Design review of a nanobody against a Myxococcales TfoX/Sxy family protein

A loop histidine, lying just ahead of a pair of helical glutamates, marks the site considered here on a TfoX/Sxy family protein from a Myxococcales bacterium. All structures and binding effects are model predictions, and experiments might show otherwise.

Target sequence, possibly a single domain: MAYDEKLAARIRKLLSASQLLGAQQVEEKRVMGKLAFMVNGSMCCSVSEDSLLIRVHPEEREALLSQPHVSAMQMGKRTMRGFVRIAPPAYRSVAALRQWLERGINAGAK

Starting nanobody: QVQLVESGGGLVQAEGSLRLSCLVSGDFSSSYTLGWYRQAPGKQREFVARIFSSDVTDYADSVRGRFTISKDNSKKTLYLQMGSLQPEDTAVYYCRLEYLRAYWGQGTQVTVSS

Predicted starting complex, target first:
Amino acid sequence: MAYDEKLAARIRKLLSASQLLGAQQVEEKRVMGKLAFMVNGSMCCSVSEDSLLIRVHPEEREALLSQPHVSAMQMGKRTMRGFVRIAPPAYRSVAALRQWLERGINAGAK
Amino acid sequence: QVQLVESGGGLVQAEGSLRLSCLVSGDFSSSYTLGWYRQAPGKQREFVARIFSSDVTDYADSVRGRFTISKDNSKKTLYLQMGSLQPEDTAVYYCRLEYLRAYWGQGTQVTVSS
């Protein structure tokens, strides 16, 4: 099954708001049935069928994992230390989703 | 519009101490990272320390135990307390804000004499 299209639409709306991102370039890429959002060439998040993957600083990861509805990300045999997976309660409100997206964008900022 | 202004640099003897400050102005949300980087003559800019909005800190191995990063949210100021300074710490020190993109200050010179 593909990714959550309603969540993708919510993310598009937030990322297209120039007030949040200014002149930053946003690109969408399909990867293994998921929809990745790239900001200035760095993946900030990825939408799956039932969850949202968010880029994080590895040094902050453990603090974030202690929050409800936040869990580790595995890709095959690897633990992806630069990402966390969040479940729908963690991004239900517009404000919560915005904060998670900002965190993902910040973690990829050069 | 975000602005970063560093201060507190100067000349100090080896084994001495300095405290750098960075005044951060402008609008940004609670999701950000503040940090210090440095660049010695002829070298690439290198990471020194950072503090996440969660107050988690991270240090380069070369400064761990000698430098302390902190912030004062009410004054919108980032600090770097530098102790046990050595000539190798001589560099221009830059404040960095990571909020949706990276913002940099103009830098402040730190010179450690032997």

Numbering is sequential along each chain, with no antibody scheme applied. The nanobody's CDR2 covers target His57, Glu59 and Glu60, while CDR1 and CDR3 meet the helix bearing target Glu102 and Asn106. Every change is in the binder, and each mutant is compared with its parent, the best design so far.

1. p.Phe52Leu + p.Asp58Gly + p.Glu98Asp + p.Tyr99Ala. In CDR2, Phe52 rests on target His57, Glu59 and Glu60, and Asp58 lies against Glu59. In CDR3, Glu98 and Tyr99 hydrogen-bond to target His57 and Glu102, respectively. The mutant scores below the parent. Leu52 no longer covers target Glu59, and the other new residues only graze the surface. Smaller side chains probably give up too much contact, though none can be blamed alone.

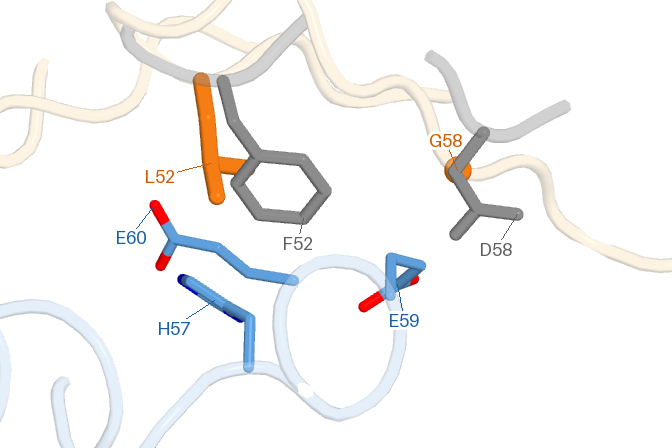
Binder p.Phe52Leu + p.Asp58Gly beside target His57, Glu59 and Glu60, with old side chains gray, new ones orange and target residues blue. The close-ups each come from a single predicted structure, whose polar contacts are dashed; a bond that most other predictions lack is treated as absent in the text.

2. p.Ser54Thr. Ser54 in CDR2 hydrogen-bonds to target Glu60. The change is predicted to boost binding, and this mutant becomes the parent. Thr54 keeps the bond and also packs against target Ala63 and Leu64. Nearby, binder Ser53 bonds to target Arg103 and binder Val56 meets target Glu60. The added methyl group likely seats the loop against the helix without sacrificing the hydroxyl.

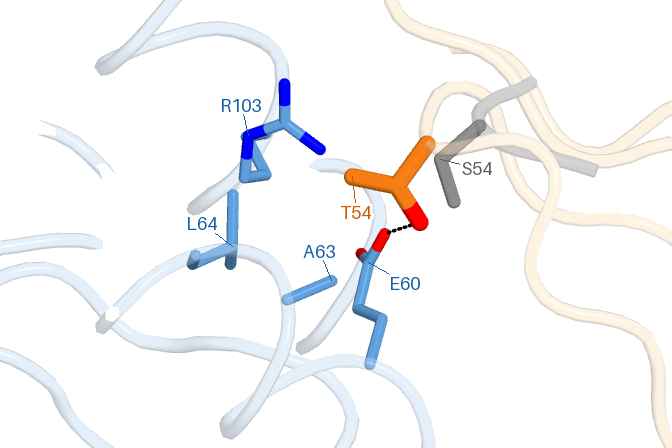
Binder p.Ser54Thr with target Glu60, Ala63, Leu64 and Arg103.

3. p.Phe52Ser. The binder's phenyl ring spans target His57, Glu59 and Glu60. Replacing it is predicted to be very harmful. No reliable bound arrangement emerges, suggesting that a small polar side chain cannot replace the ring's broad packing surface.

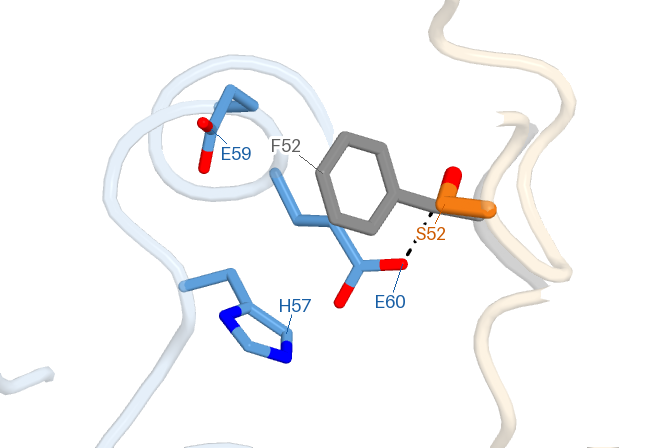
Binder p.Phe52Ser with target His57, Glu59 and Glu60.

4. p.Ser29Gly + p.Ser53Glu + p.Thr54Ser + p.Asp58Ser. Binder Ser29, Ser53 and Thr54 hydrogen-bond to target Glu102, Arg103 and Glu60, respectively, and binder Asp58 abuts target Glu59. This combination underperforms the parent in silico. Glu53 gains a salt bridge to target Arg103 and Ser58 stays against target Glu59, but Gly29 loses contact and Ser54 only brushes target Glu60. Those losses may outweigh the new charge pair.

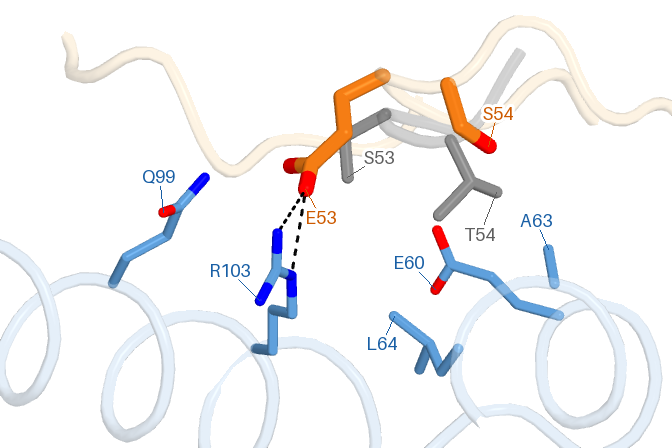
Binder p.Ser53Glu + p.Thr54Ser near target Glu60, Ala63, Leu64 and Arg103.

5. p.Ser29Leu + p.Thr54Ser. Ser29 in CDR1 bonds to target Glu102, while Thr54 engages target Glu60, Ala63 and Leu64. The result is a much poorer predicted binder. Leu29 finds no lasting partner, and Ser54 holds target Glu60 but not the nonpolar pair. Losing the CDR1 bond and the methyl group could both contribute.

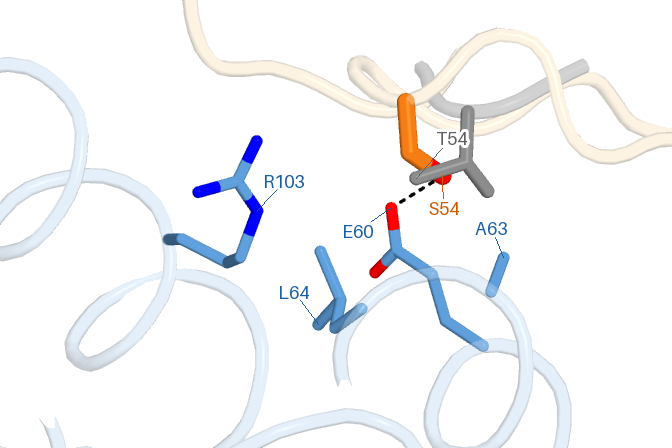
Binder p.Thr54Ser with target Glu60, Ala63 and Leu64.

6. p.Ser31Arg + p.Thr54Asn. Ser31 in CDR1 makes a backbone hydrogen bond to target Asn106, and Thr54 sits against the target's Glu60 helix. The pair is predicted to diminish binding sharply. The nanobody cannot be placed with confidence, so contacts offer no explanation, although either larger side chain might fit poorly.

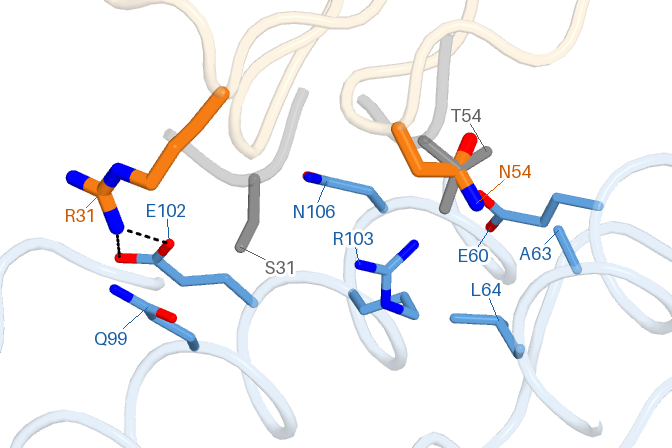
Binder p.Ser31Arg + p.Thr54Asn among target Glu60, Glu102, Arg103 and Asn106.

7. p.Phe52His + p.Val56Tyr + p.Tyr99His + p.Leu100His. Binder Phe52 and Val56 pack around target Glu60, and Tyr99 bonds to target Glu102. Binder Leu100 nestles against target Leu20, Glu102 and Ile105. The mutant scores far below the parent, with no dependable model of the complex. Polar histidines may be poor substitutes at these packing positions, but the four effects cannot be separated.

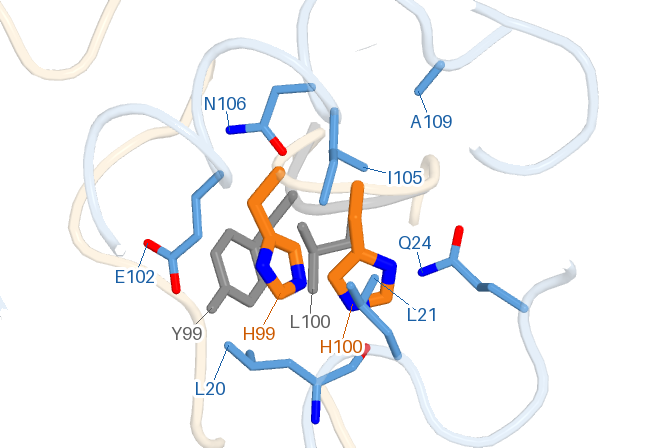
Binder p.Tyr99His + p.Leu100His, laid onto the parent's pose, with target Leu20, Glu102, Ile105 and Asn106.

8. p.Asp58Ser + p.Glu98Thr. Binder Asp58 sits close to the like charge of target Glu59, while binder Glu98 bonds to target His57 and leans on Asn106. Together the changes are predicted to be helpful, and both are carried forward. Ser58 now hydrogen-bonds to target Glu59, and Thr98 keeps the packing on target Asn106 without the histidine bond. Less negative charge facing an acidic patch plausibly offsets some lost CDR2 contacts, though neither change is tested alone.

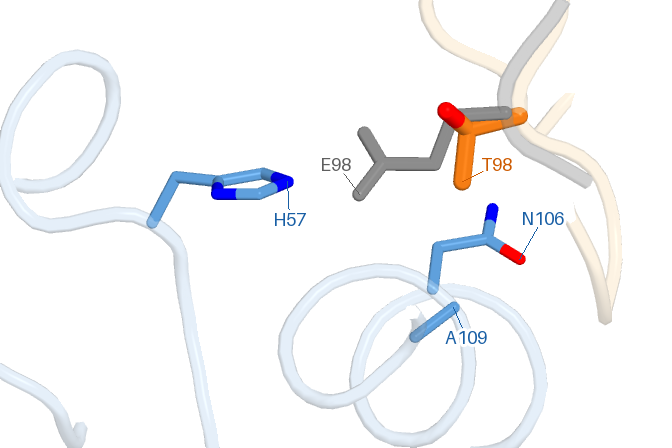
Binder p.Glu98Thr with target His57, Asn106 and Ala109.

9. p.Asp55Gly. Asp55 in CDR2 has no persistent contact with the target. The change is predicted to be harmless but brings no gain, so the parent stays. Gly55 is equally unengaged, which suggests that removing an acid matters little away from the target surface.

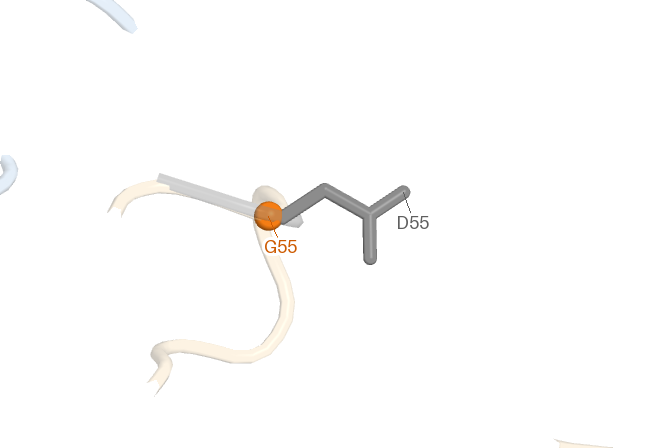
Binder p.Asp55Gly, with no target residue near enough to draw.

10. p.Thr33Val + p.Asp55Gly. Neither Thr33 in CDR1 nor Asp55 in CDR2 steadily touches the target. The mutant scores about level with the parent and is not kept. Val33 just reaches target His57 and Gly55 remains free, so the interface is probably little altered.

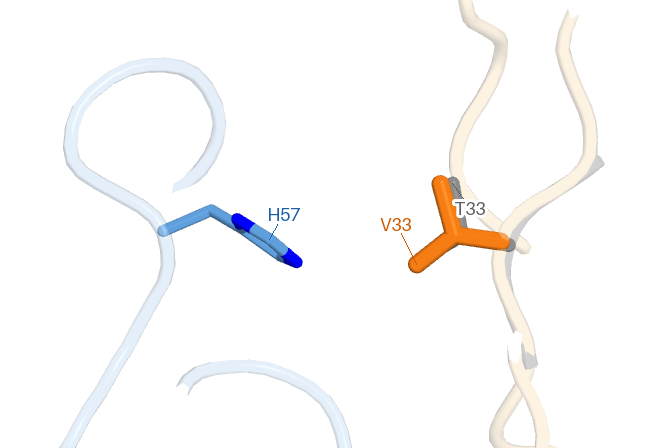
Binder p.Thr33Val beside target His57.

11. p.Ser29His + p.Thr33Val + p.Ser53Thr + p.Thr57Ile. Binder Ser29 bonds to target Glu102, Ser53 skims target Glu60 and Arg103, and both threonines lack steady partners. This mutant outperforms the parent in silico and replaces it. His29 lightly touches target Arg98 and Glu102, and the other new residues make no lasting contact. Binder Ser30 and the Ser31 backbone, however, gain hydrogen bonds to target Glu102. CDR1 may settle differently, but the changed residues' own contacts do not explain the gain.

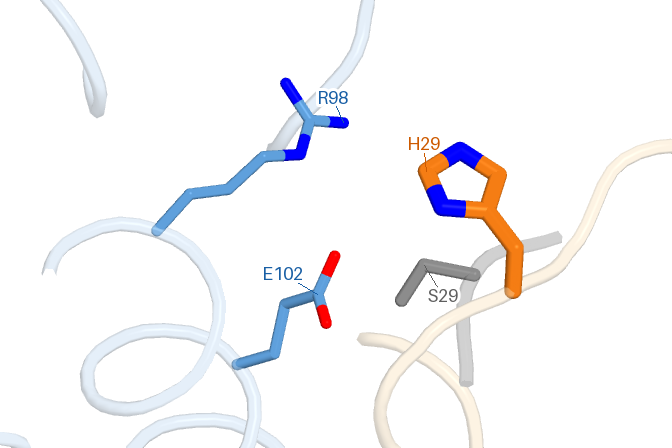
Binder p.Ser29His with target Arg98 and Glu102.

12. p.Thr54Asn + p.Arg96Ala. Binder Thr54 bonds to and packs against target Glu60, and Arg96 in CDR3 bonds to the backbone of target Lys110. Predicted binding is greatly diminished. Asn54 retains both kinds of contact, whereas Ala96 reaches nothing. The missing backbone bond is a plausible cause, but asparagine may also fit less well than threonine.

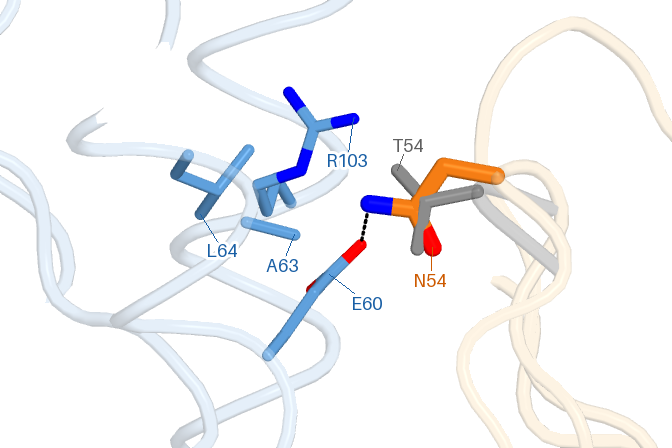
Binder p.Thr54Asn with target Glu60, Ala63, Leu64 and Arg103.

13. p.Thr98Asn + p.Tyr99Phe. In CDR3, Thr98 rests on target Asn106 and Tyr99 hydrogen-bonds to target Glu102. The mutant underperforms by a wide margin in silico. Phe99 lies against target Leu20 and Glu102 without that bond, and Asn98 scarcely meets the surface. Binder Ser30 and the Ser31 and Leu100 backbones also lose hydrogen bonds. Although others form, the missing hydroxyl and looser packing may unsettle both loops.

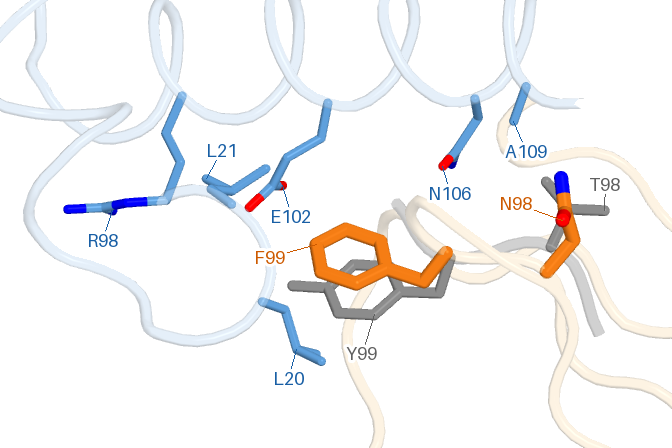
Binder p.Thr98Asn + p.Tyr99Phe near target Leu20, Glu102, Asn106 and Ala109.

14. p.Thr53Phe + p.Thr98His. Binder Thr53 has no regular partner, while Thr98 contacts target Asn106. These changes are predicted to be strongly harmful. Phe53 lies on target Arg103 and His98 on target Asn106, but binder Arg50 loses its salt bridge to target Glu59 and binder Leu100 leaves target Ile105. The added bulk may shift the nanobody off its existing contacts.

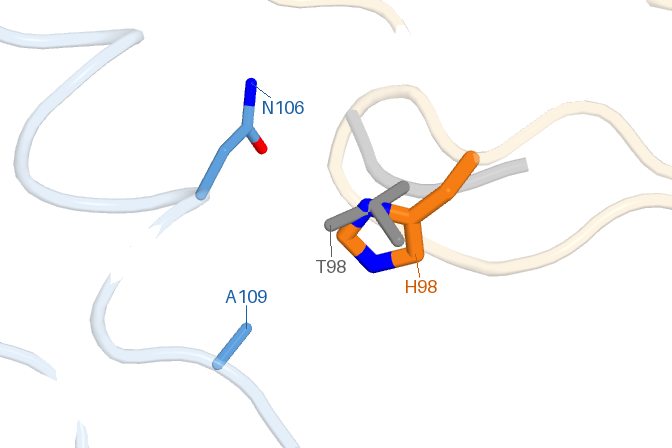
Binder p.Thr98His with target Asn106 and Ala109.

15. p.Ser31Asp. Binder Ser31 bonds through its backbone to target Glu102 and Asn106. The mutant is neither a better nor a poorer predicted binder, and the parent stands. Asp31 keeps those bonds and adds a salt bridge to target Arg103 and a hydrogen bond to Asn106. Its closeness to target Glu60, and the loss of binder Ser30's bond to target Glu102, may cancel the benefit.

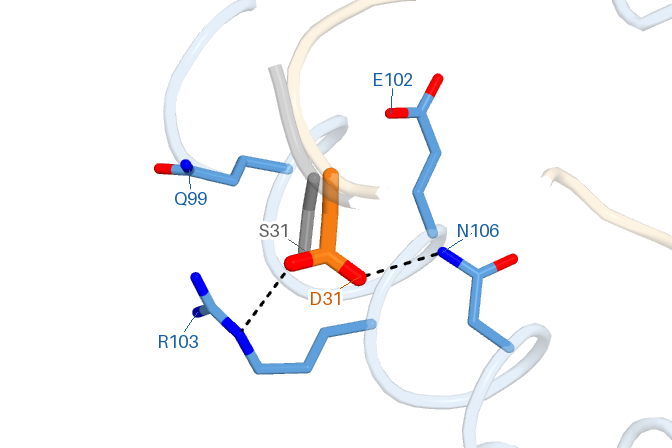
Binder p.Ser31Asp among target Gln99, Glu102, Arg103 and Asn106.

16. p.Arg50Lys + p.Thr54Ala. In CDR2, Arg50 forms a salt bridge with target Glu59 and Thr54 bonds to target Glu60. The mutant scores far below the parent and yields no trustworthy bound structure. Alanine lacks the hydroxyl, and lysine keeps the charge without arginine's reach and bonding geometry, so either could be responsible.

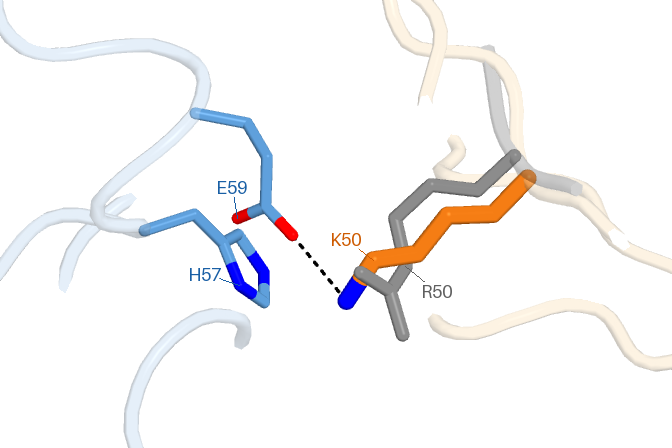
Binder p.Arg50Lys with target His57 and Glu59.

17. p.Arg96Lys. Binder Arg96 donates a hydrogen bond to the backbone of target Lys110. The swap is predicted to be harmless, with no advantage, and arginine is retained. Lys96 makes the same bond, so a long, positively charged donor appears sufficient here.

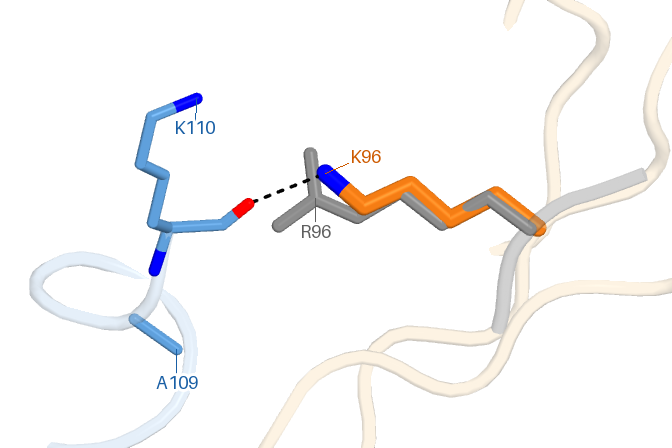
Binder p.Arg96Lys beside target Ala109 and Lys110.

18. p.His29Ser + p.Val33Thr + p.Thr54Ser + p.Ile57Thr. Binder His29 grazes target Arg98 and Glu102, Thr54 holds target Glu60, and Val33 and Ile57 lack stable contacts. Restoring these starting residues gives a much poorer predicted binder. Ser29 regains its bond to target Glu102, but binder Ser30 and Ser31 lose theirs. Ser54 bonds to target Glu60 without packing against it. A looser fit in both loops is the likely cost.

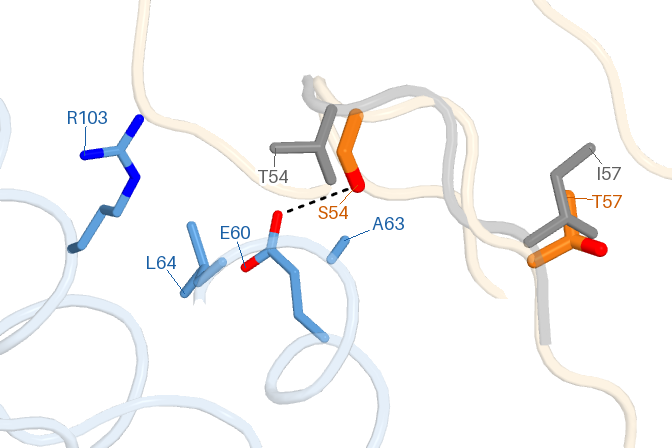
Binder p.Thr54Ser + p.Ile57Thr with target Glu60, Ala63, Leu64 and Arg103.

19. p.His29Ser + p.Thr53Ser + p.Thr54Ser + p.Ile57Pro. Of these binder residues, Thr54 engages target Glu60, His29 brushes target Arg98 and Glu102, and the others have no steady partner. The mutant underperforms in silico, leaving the parent in place. Ser29 bonds to target Glu102 while binder Ser30 and Ser31 cease to, and Ser54 keeps only its hydrogen bond. The same loosening probably applies, though the contacts do not explain why the penalty is smaller than in mutant 18.

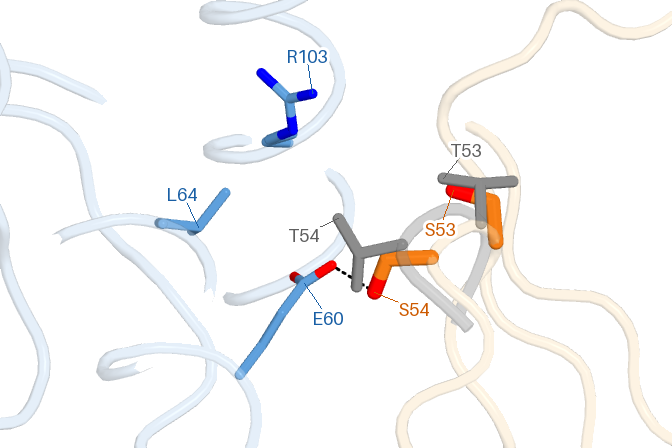
Binder p.Thr53Ser + p.Thr54Ser with target Glu60, Leu64 and Arg103.

The best design overall is mutant 11, which carries p.Ser29His + p.Thr33Val + p.Ser53Thr + p.Ser54Thr + p.Thr57Ile + p.Asp58Ser + p.Glu98Thr. It is a far better predicted binder than the starting nanobody, and its interface is modelled with confidence.

Final sequence: QVQLVESGGGLVQAEGSLRLSCLVSGDFHSSYVLGWYRQAPGKQREFVARIFTTDVISYADSVRGRFTISKDNSKKTLYLQMGSLQPEDTAVYYCRLTYLRAYWGQGTQVTVSS

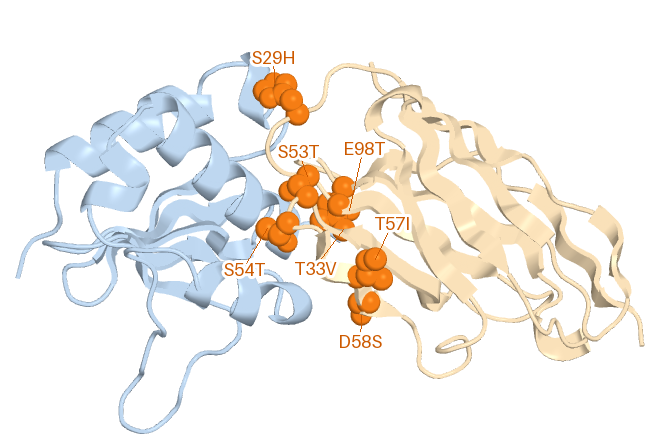
The final complex, with the target pale blue, the binder pale orange and side chains that differ from the start as orange spheres.

Against target His57, Glu59 and Glu60, the predictions favor a broad hydrophobic ring at binder position 52 and threonine, with both hydroxyl and methyl, at 54. Single changes support these two preferences. Combined changes point to arginine at binder position 50 and a small neutral hydrogen-bond donor at 58, both facing target Glu59.

Along the target's Glu102 to Asn106 helix, the favored binder offers hydrogen bonds from Ser30, the backbone at 31 and Tyr99, with a compact threonine at 98. Binder Leu100 supplies nonpolar packing against target Leu20 and Ile105, and either arginine or lysine at binder position 96 reaches the backbone of target Lys110. Binder positions 33 and 55 tolerate the changes tried.

The predictions disfavor a small polar residue at 52, and every mutant that gives up Thr54 or Tyr99 scores below its parent, as does the one with bulky rings at both 53 and 98. Neither mutant with a new salt bridge to target Arg103 comes out ahead, so the predictions favor preserving the existing packing and hydrogen bonds over trading them for an extra charge pair.